An arginine beside the phosphate-binding loop marked the site on the target, a low molecular weight protein arginine phosphatase from Bacillota. The binder was an 89-residue helical minibinder. Every structure and every effect on binding described here was computed rather than measured.

Target sequence: MEEVLNILFVCTGNTCRSVMAQGLFEKMWNEFPEKKIDIKAYSAGVGAVEGINASEEALEILRNEGIDLSHHRSSKVTKELVEKAHYIFTMTRIHKDILLSLYPEAREKIRLFPEYAGMNGREISDPYGRGLENYRLIAGEIKEALKEIMARLNIVGNKDKMLE

Starting binder: MSLKEEAESLFKQIMKNRGKNYYDFAEILTAFKTAPDPEEYEAYFEALLIYLKRMAEEAEDTDEEFKEKVKDFMALLMELYKEKKEKQQ

Folding the sequences together gives this model.
């Protein structure tokens, strides 16, 4: 697999939802059967302060999944990340609208994460300040969406080979 | 009361009426207030306005007090934007 599909998860601060999405994706994709493509996940925030740790609640959720992102430092969305990404998955509509304003040339790759997963009318709400149980609920929603996204993205690579 | 204090107060009233679903909005409003780069704060401003318009459109016809608060907040947000642009010049 010479070509890598780059996906970027985006929330506001890059300390909670997008970090959980990146970590959960990496684990679940590693375990995904019969991969047809190679996929690499990144995360960033539209209003991030650079170099902030992931929230303790997000790190706890990830540790319970066997994922250690204690070294994660928040990153702001940059033109370089947007150009590198083949798909950009935003947690909410306001994140999508911000990216469309900043990077209108990338409109075709900017997608509302739950919508791309077939969860129409939904957003991945900010769990901040509502306790660890709310983080667990949001992580469950992220996992649900990731399952659909992985299956869909794997088909894209498979379709390309069949059409050759 | 300053424009920023009025905006914060009205935002809290809106949050109180709509629960916790607006925490992203609060973070993006903060990012708008603190961002020095016009490309960034203009993007935040536009997105906040679009979001507020949706909130007003999705509110029940009988919730006139909420719709008025959203309109007042949009006006304050526009004044904050004008103030921010003037400080750049």
């Amino acid at each position: 697999m010479e070509e890598v599909l780059n996906i970027l998860f985006v929330c506001t601060g890059n300390t909670c939802r997008s970090v959980m999405a990146q970590g959960l994706f990496e684990k679940m994709w590693n375990e995904f059967p019969e991969k047809k493509i190679d996929i690499k996940a990144y995360s960033a925030g539209v209003g991030a302060v650079e170099g902030i740790n992931a929230s303790e609640e997000a790190l706890e959720i990830l540790r319970n999944e066997g994922i250690d992102l204690s070294h994660h430092r928040s990153s702001k969305v940059t033109k370089e990340l947007v150009e590198k990404a083949h798909y950009i998955f935003t947690m909410t509509r306001i994140h999508k609208d911000i990216l469309l304003s900043l990077y209108p040339e990338a409109r075709e790759k900017i997608r509302l994460f739950p919508e791309y997963a077939g969860m129409n009318g939904r957003e991945i709400s900010d769990p901040y300040g509502r306790g660890l149980e709310n983080y667990r609920l949001i992580a469950g929603e992220i996992k649900e969406a990731l399952k659909e996204i992985m299956a869909r993205l794997n088909i894209v690579g498979n379709k390309d080979k069949m059409l050759e | 009361m300053s424009l920023k204090e009025e905006a914060e107060s009205l935002f809290k009233q809106i949050m109180k009426n709509r629960g916790k679903n607006y925490y992203d909005f609060a973070e993006i409003l903060t990012a708008f207030k603190t961002a020095p780069d016009p490309e960034e704060y203009e993007a935040y401003f536009e997105a906040l306005l679009i979001y507020l318009k949706r909130m007003a459109e999705e509110a029940e016809d009988t919730d006139e007090e909420f719709k008025e608060k959203v309109k007042d907040f949009m006006a304050l947000l526009m004044e904050l934007y004008k103030e921010k642009k003037e400080k750049q010049q």

The starting design, the first baseline, met the target through helices 2 and 3. In helix 2, Asp24 paired with that arginine, target Arg17, and hydrogen-bonded to target Thr12. Helix 3 lay along the target helix bearing Ile94, Asp97, Ile98, Ser101 and Leu102.

## Step 1

E27K + E46Q + A47L + R54L ranked far worse than the baseline, and the complex could not be modelled reliably. Binder Glu27 had rested on target Thr12, Glu46 had hydrogen-bonded to target Ser101, and Arg54 had formed a salt bridge with target Asp97. Losing that bridge, or crowding target Asp97 and Ile98 with leucine in place of Ala47, may have contributed.

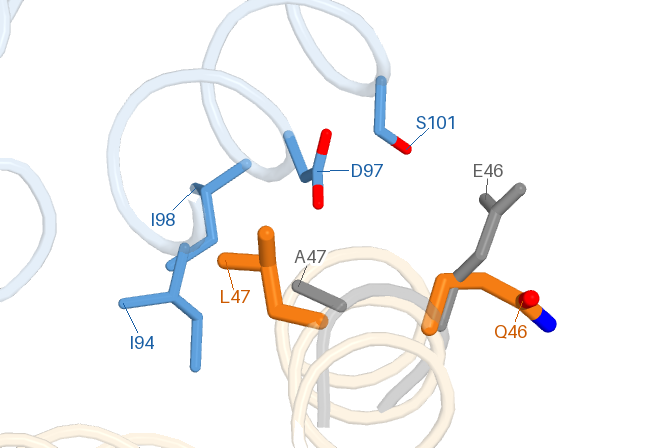
A47L and E46Q, laid onto the baseline pose near target Ile94, Asp97, Ile98 and Ser101, with old side chains gray, new ones orange and target residues blue. Each close-up shows one of several predicted models, with close polar atoms joined by dashes; a bond that most other predictions lack is treated as absent in the text.

## Step 2

Predicted affinity fell sharply with E40P + E46D, and the binder's position became uncertain. Proline could not keep the salt bridge from binder Glu40 to target Lys76 and may have strained helix 3. The shorter Asp46 may have fallen short of target Ser101.

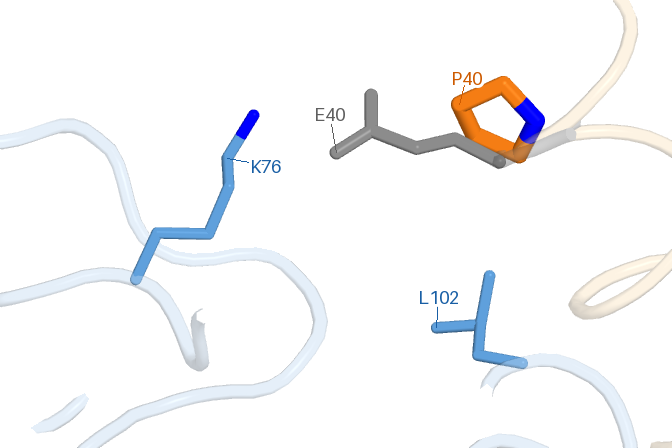
E40P, laid onto the baseline pose near target Lys76 and Leu102.

## Step 3

E39K + Y51H ranked better and became the baseline. Binder Glu39 had only grazed target Leu102, whereas Lys39 lay against it and hydrogen-bonded to its backbone. His51 kept the tyrosine's contact with target Ile94. The new lysine contacts were the likelier source of the gain, although neither substitution was tested alone.

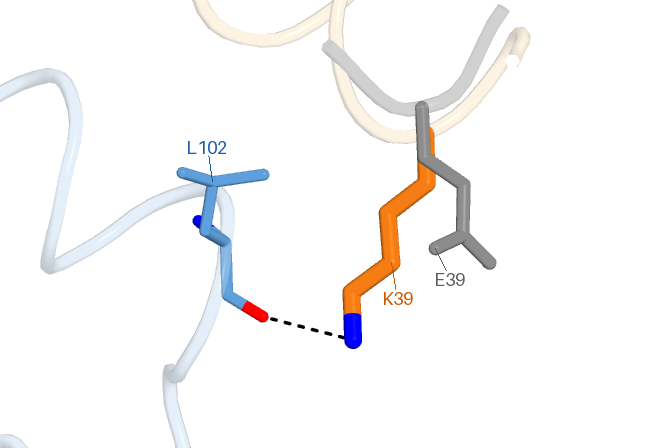
E39K beside target Leu102.

## Step 4

With K20E + E27M + I50K + T62S, predicted affinity rose, and all four were carried forward. Binder Lys50 formed a salt bridge with target Asp97, which isoleucine had hardly reached, and Glu20 gained a hydrogen bond to target Ser125. Met27 kept the contact with target Thr12 without a charge, while position 62 stayed off the interface. The new polar pairings plausibly helped.

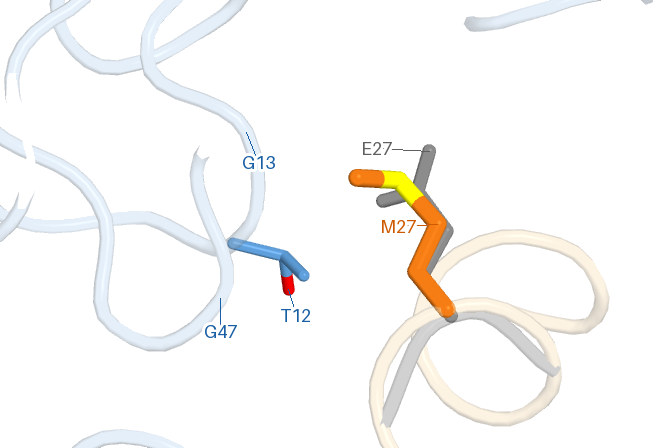
E27M near target Thr12, Gly13 and Gly47.

## Step 5

N21H + D24Q + Y44F + H51L ranked far worse. Binder Gln24 still touched target Thr12 but lost the aspartate's hydrogen bond to it and the salt bridge with target Arg17. His21 gave up a hydrogen bond to the backbone of target Asp126, and Phe44 lacked the hydroxyl that had bonded to the backbone of target Val46.

Binder Leu51, Phe25 and Ile28 all loosened from target Ile94, and the bridge to target Lys76 broke. A new bridge from binder Arg54 to target Glu123 evidently did not compensate.

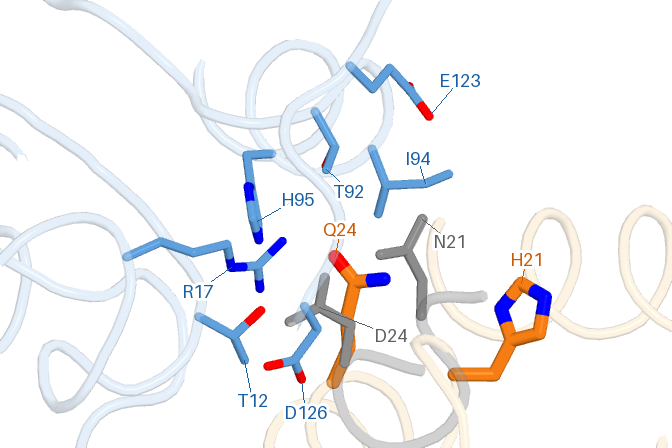
D24Q and N21H near target Thr12, Arg17 and Asp126.

## Step 6

D24K + I28M + A47M + R54Y caused a large fall in predicted affinity and left no dependable model of the complex. Binder Lys24 put a positive charge where aspartate had paired with target Arg17, a likely repulsion. The methionines may also have disturbed the fit of binder Ile28 and Ala47 around target Ile98. Arg54 had by then been lying against the like-charged target Arg93.

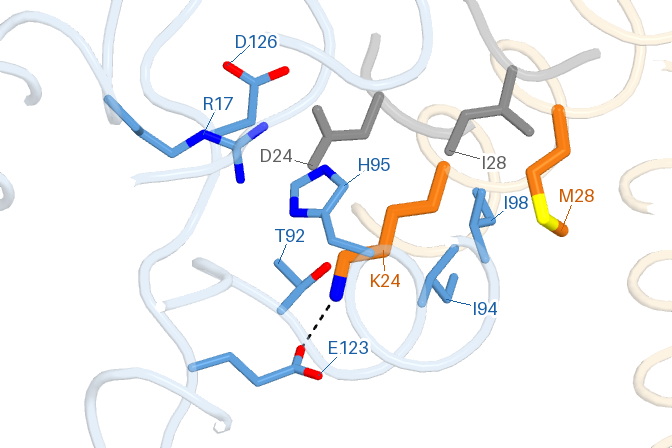
D24K and I28M near target Arg17, Ile94 and Ile98.

## Step 7

The E20A + Y23H + E40D + L48H variant ranked far worse and could not be placed with confidence. Binder Ala20 could not hydrogen-bond to target Ser125 through its side chain, and Asp40 shortened the reach toward target Lys76. Histidines replaced Tyr23, which had leaned on target Tyr128, and Leu48, which had brushed target Ile94. No single cause could be identified.

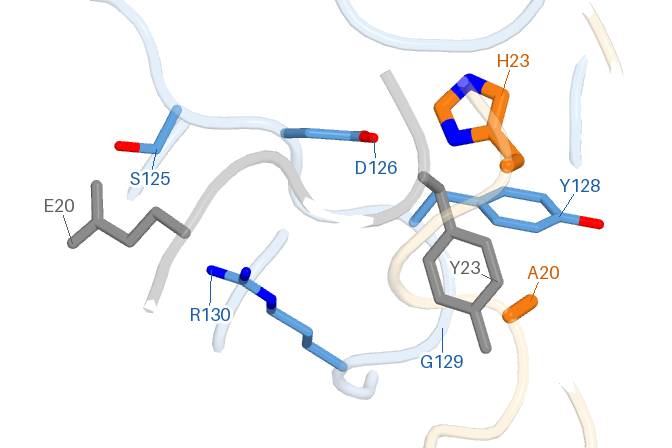
Y23H and E20A near target Ser125, Asp126 and Tyr128.

## Step 8

Predicted affinity dropped steeply for D24E + I28K, again without a reliable binding arrangement. Binder Glu24 kept the charge, but its extra length may have misaligned it with target Thr12 and Arg17. Lys28 put a charge where isoleucine had covered the nonpolar target Ile94 and Ile98. Either could have accounted for the loss.

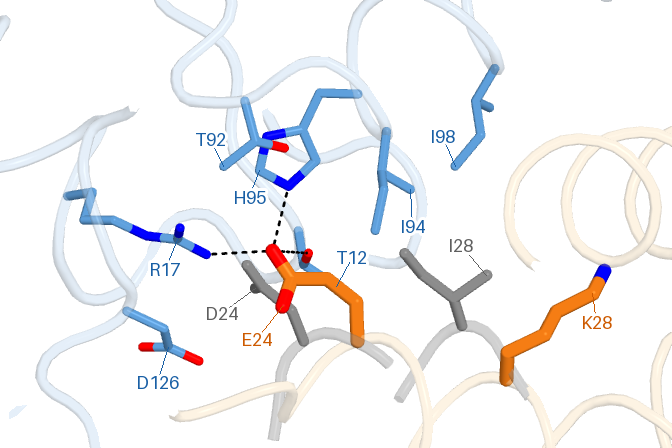
D24E and I28K near target Thr12, Arg17, Ile94 and Ile98.

## Step 9

G19P + Y41F + R54E + K67A ranked better and replaced the baseline. Binder Glu54 made no lasting contact in this model, but the substitution removed a positive charge next to target Arg93, which probably helped. Pro19 skimmed target Arg130, and positions 41 and 67 stayed clear of the target.

Binder His51 now touched target Arg93 and hydrogen-bonded to target Asp97, and Met27 reached target Gly13. The hydrogen bonds from binder Glu20 and Asn21 were lost, suggesting that they were dispensable.

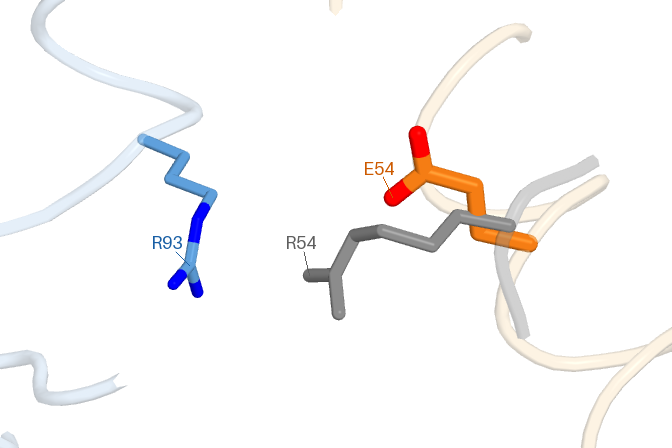
R54E near target Arg93.

## Step 10

M27Y + H51E lowered predicted affinity greatly. Binder Glu51 gained a salt bridge with target Arg93, but it lost the hydrogen bond to target Asp97 and sat close to the negative charges of that residue and target Glu123. Tyr27 traded contact with target Gly13 for a hydrogen bond to the backbone of target Gly47, and binder Ala47 shifted off target Ile94. Charge repulsion may have outweighed the new bonds.

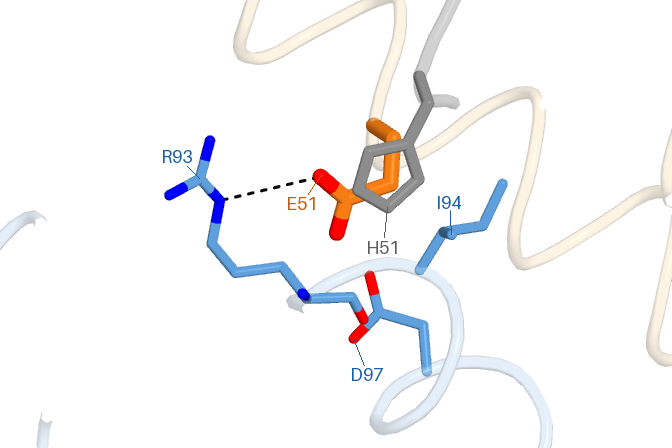
H51E among target Arg93, Ile94 and Asp97.

## Step 11

E5D + N21R + E40D + M55I ranked far below the baseline. The shorter binder Asp40 lost the salt bridge with target Lys76 and only brushed target Leu102. Arg21 brought a positive charge near target Arg93, where asparagine had made no lasting contact. Both changes looked unfavorable, while positions 5 and 55 remained off the interface.

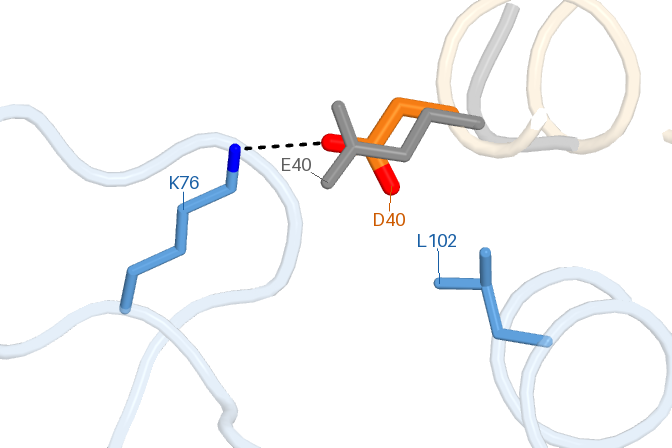
E40D near target Lys76 and Leu102.

## Step 12

After E20G + I28M + A43N + L48F, predicted affinity was far lower and the docking was unresolved. Binder Asn43 put a larger, polar group where alanine had met target Leu102. Met28 and Phe48 may have reshaped the surface facing target Ile94, and Gly20 may have loosened helix 2, although glutamate had made only glancing contacts there.

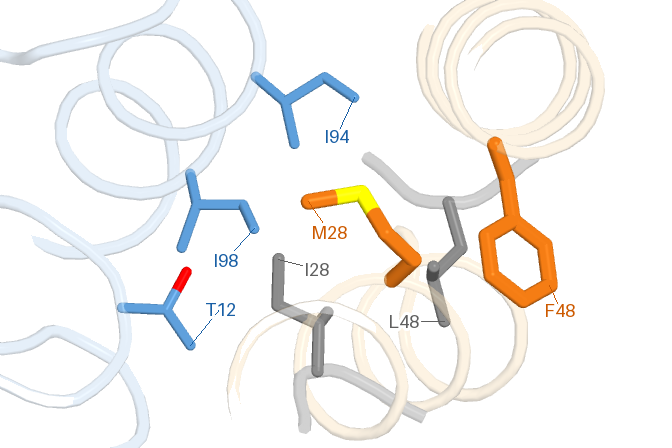
I28M and L48F near target Thr12, Ile94 and Ile98.

## Step 13

K50N + H51Y ranked worse. Neither new binder residue kept a lasting contact, so the salt bridge and hydrogen bond to target Asp97 disappeared, along with the contacts from position 51 to target Arg93 and Ile94. Those losses probably explained the decline.

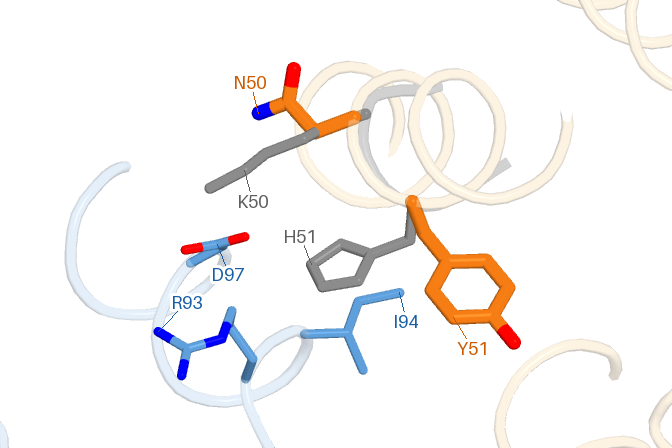
H51Y and K50N near target Arg93, Ile94 and Asp97.

## Step 14

Predicted affinity fell with K39V + A47V. Binder Val39 could not make the lysine's hydrogen bond and scarcely reached target Leu102. Val47 added a contact with target Asp97, but binder Lys50 no longer lay against that residue, hinting at crowding.

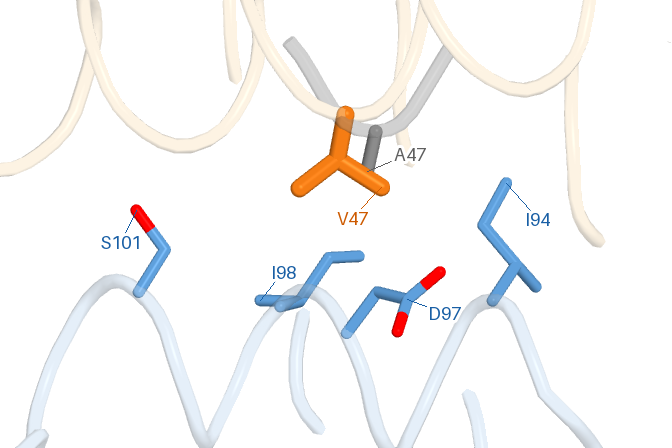
A47V near target Ile94, Asp97, Ile98 and Ser101.

## Step 15

Y23G + Q88A ranked better and was retained. Binder Gly23 gave up the tyrosine's contact with target Tyr128 and only grazed target Asp126, while position 88 lay away from the interface. The contacts did not explain the gain.

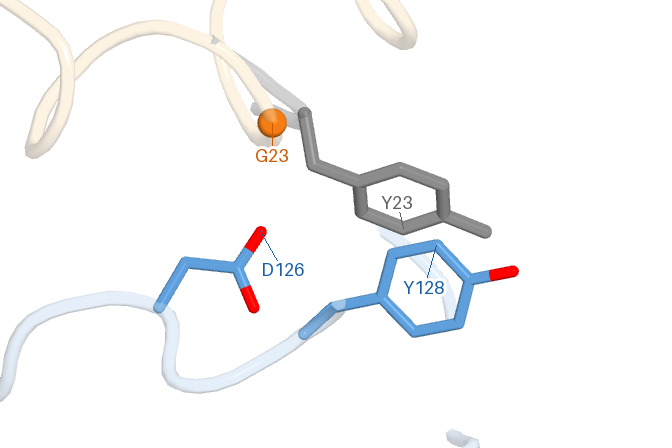
Y23G near target Asp126 and Tyr128.

## Final design and target preferences

The step 15 design was the best overall and ranked far better than the start, combining the substitutions from steps 3, 4, 9 and 15. Its interface was predicted with confidence, and binder Glu54 now formed a salt bridge with target Arg93.

Final binder: MSLKEEAESLFKQIMKNRPENYGDFAMILTAFKTAPDPKEFEAYFEALLKHLKEMAEEAEDSDEEFAEKVKDFMALLMELYKEKKEKAQ

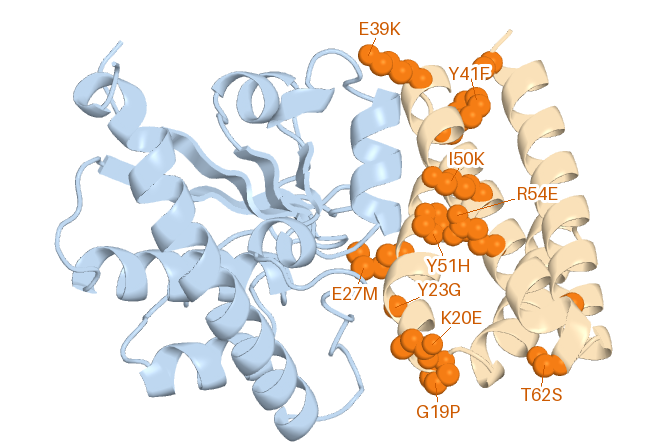
The final complex, with the target pale blue, the binder pale orange and side chains that differ from the start as orange spheres.

Because substitutions came in groups, the preferences at single positions remained inferences. The predictions favored a nonpolar center, with binder Phe25 and Ile28 over target Ile94, Met27 against target Thr12 and Gly13, and small alanines at 43 and 47 facing target Leu102 and Ile98. Binder Tyr44 both covered target Ile98 and hydrogen-bonded to the backbone of target Val46.

Around this center, they favored polar side chains of matching charge and length: Asp24 for target Arg17 and Thr12, Glu40 for target Lys76, Lys39 for the backbone of target Leu102, Lys50 and His51 for target Asp97, and Glu54 for target Arg93. They argued against replacing binder Asp24 or Ile28, shortening Glu40, enlarging the two alanines, or placing like charges beside target Arg93 or Asp97.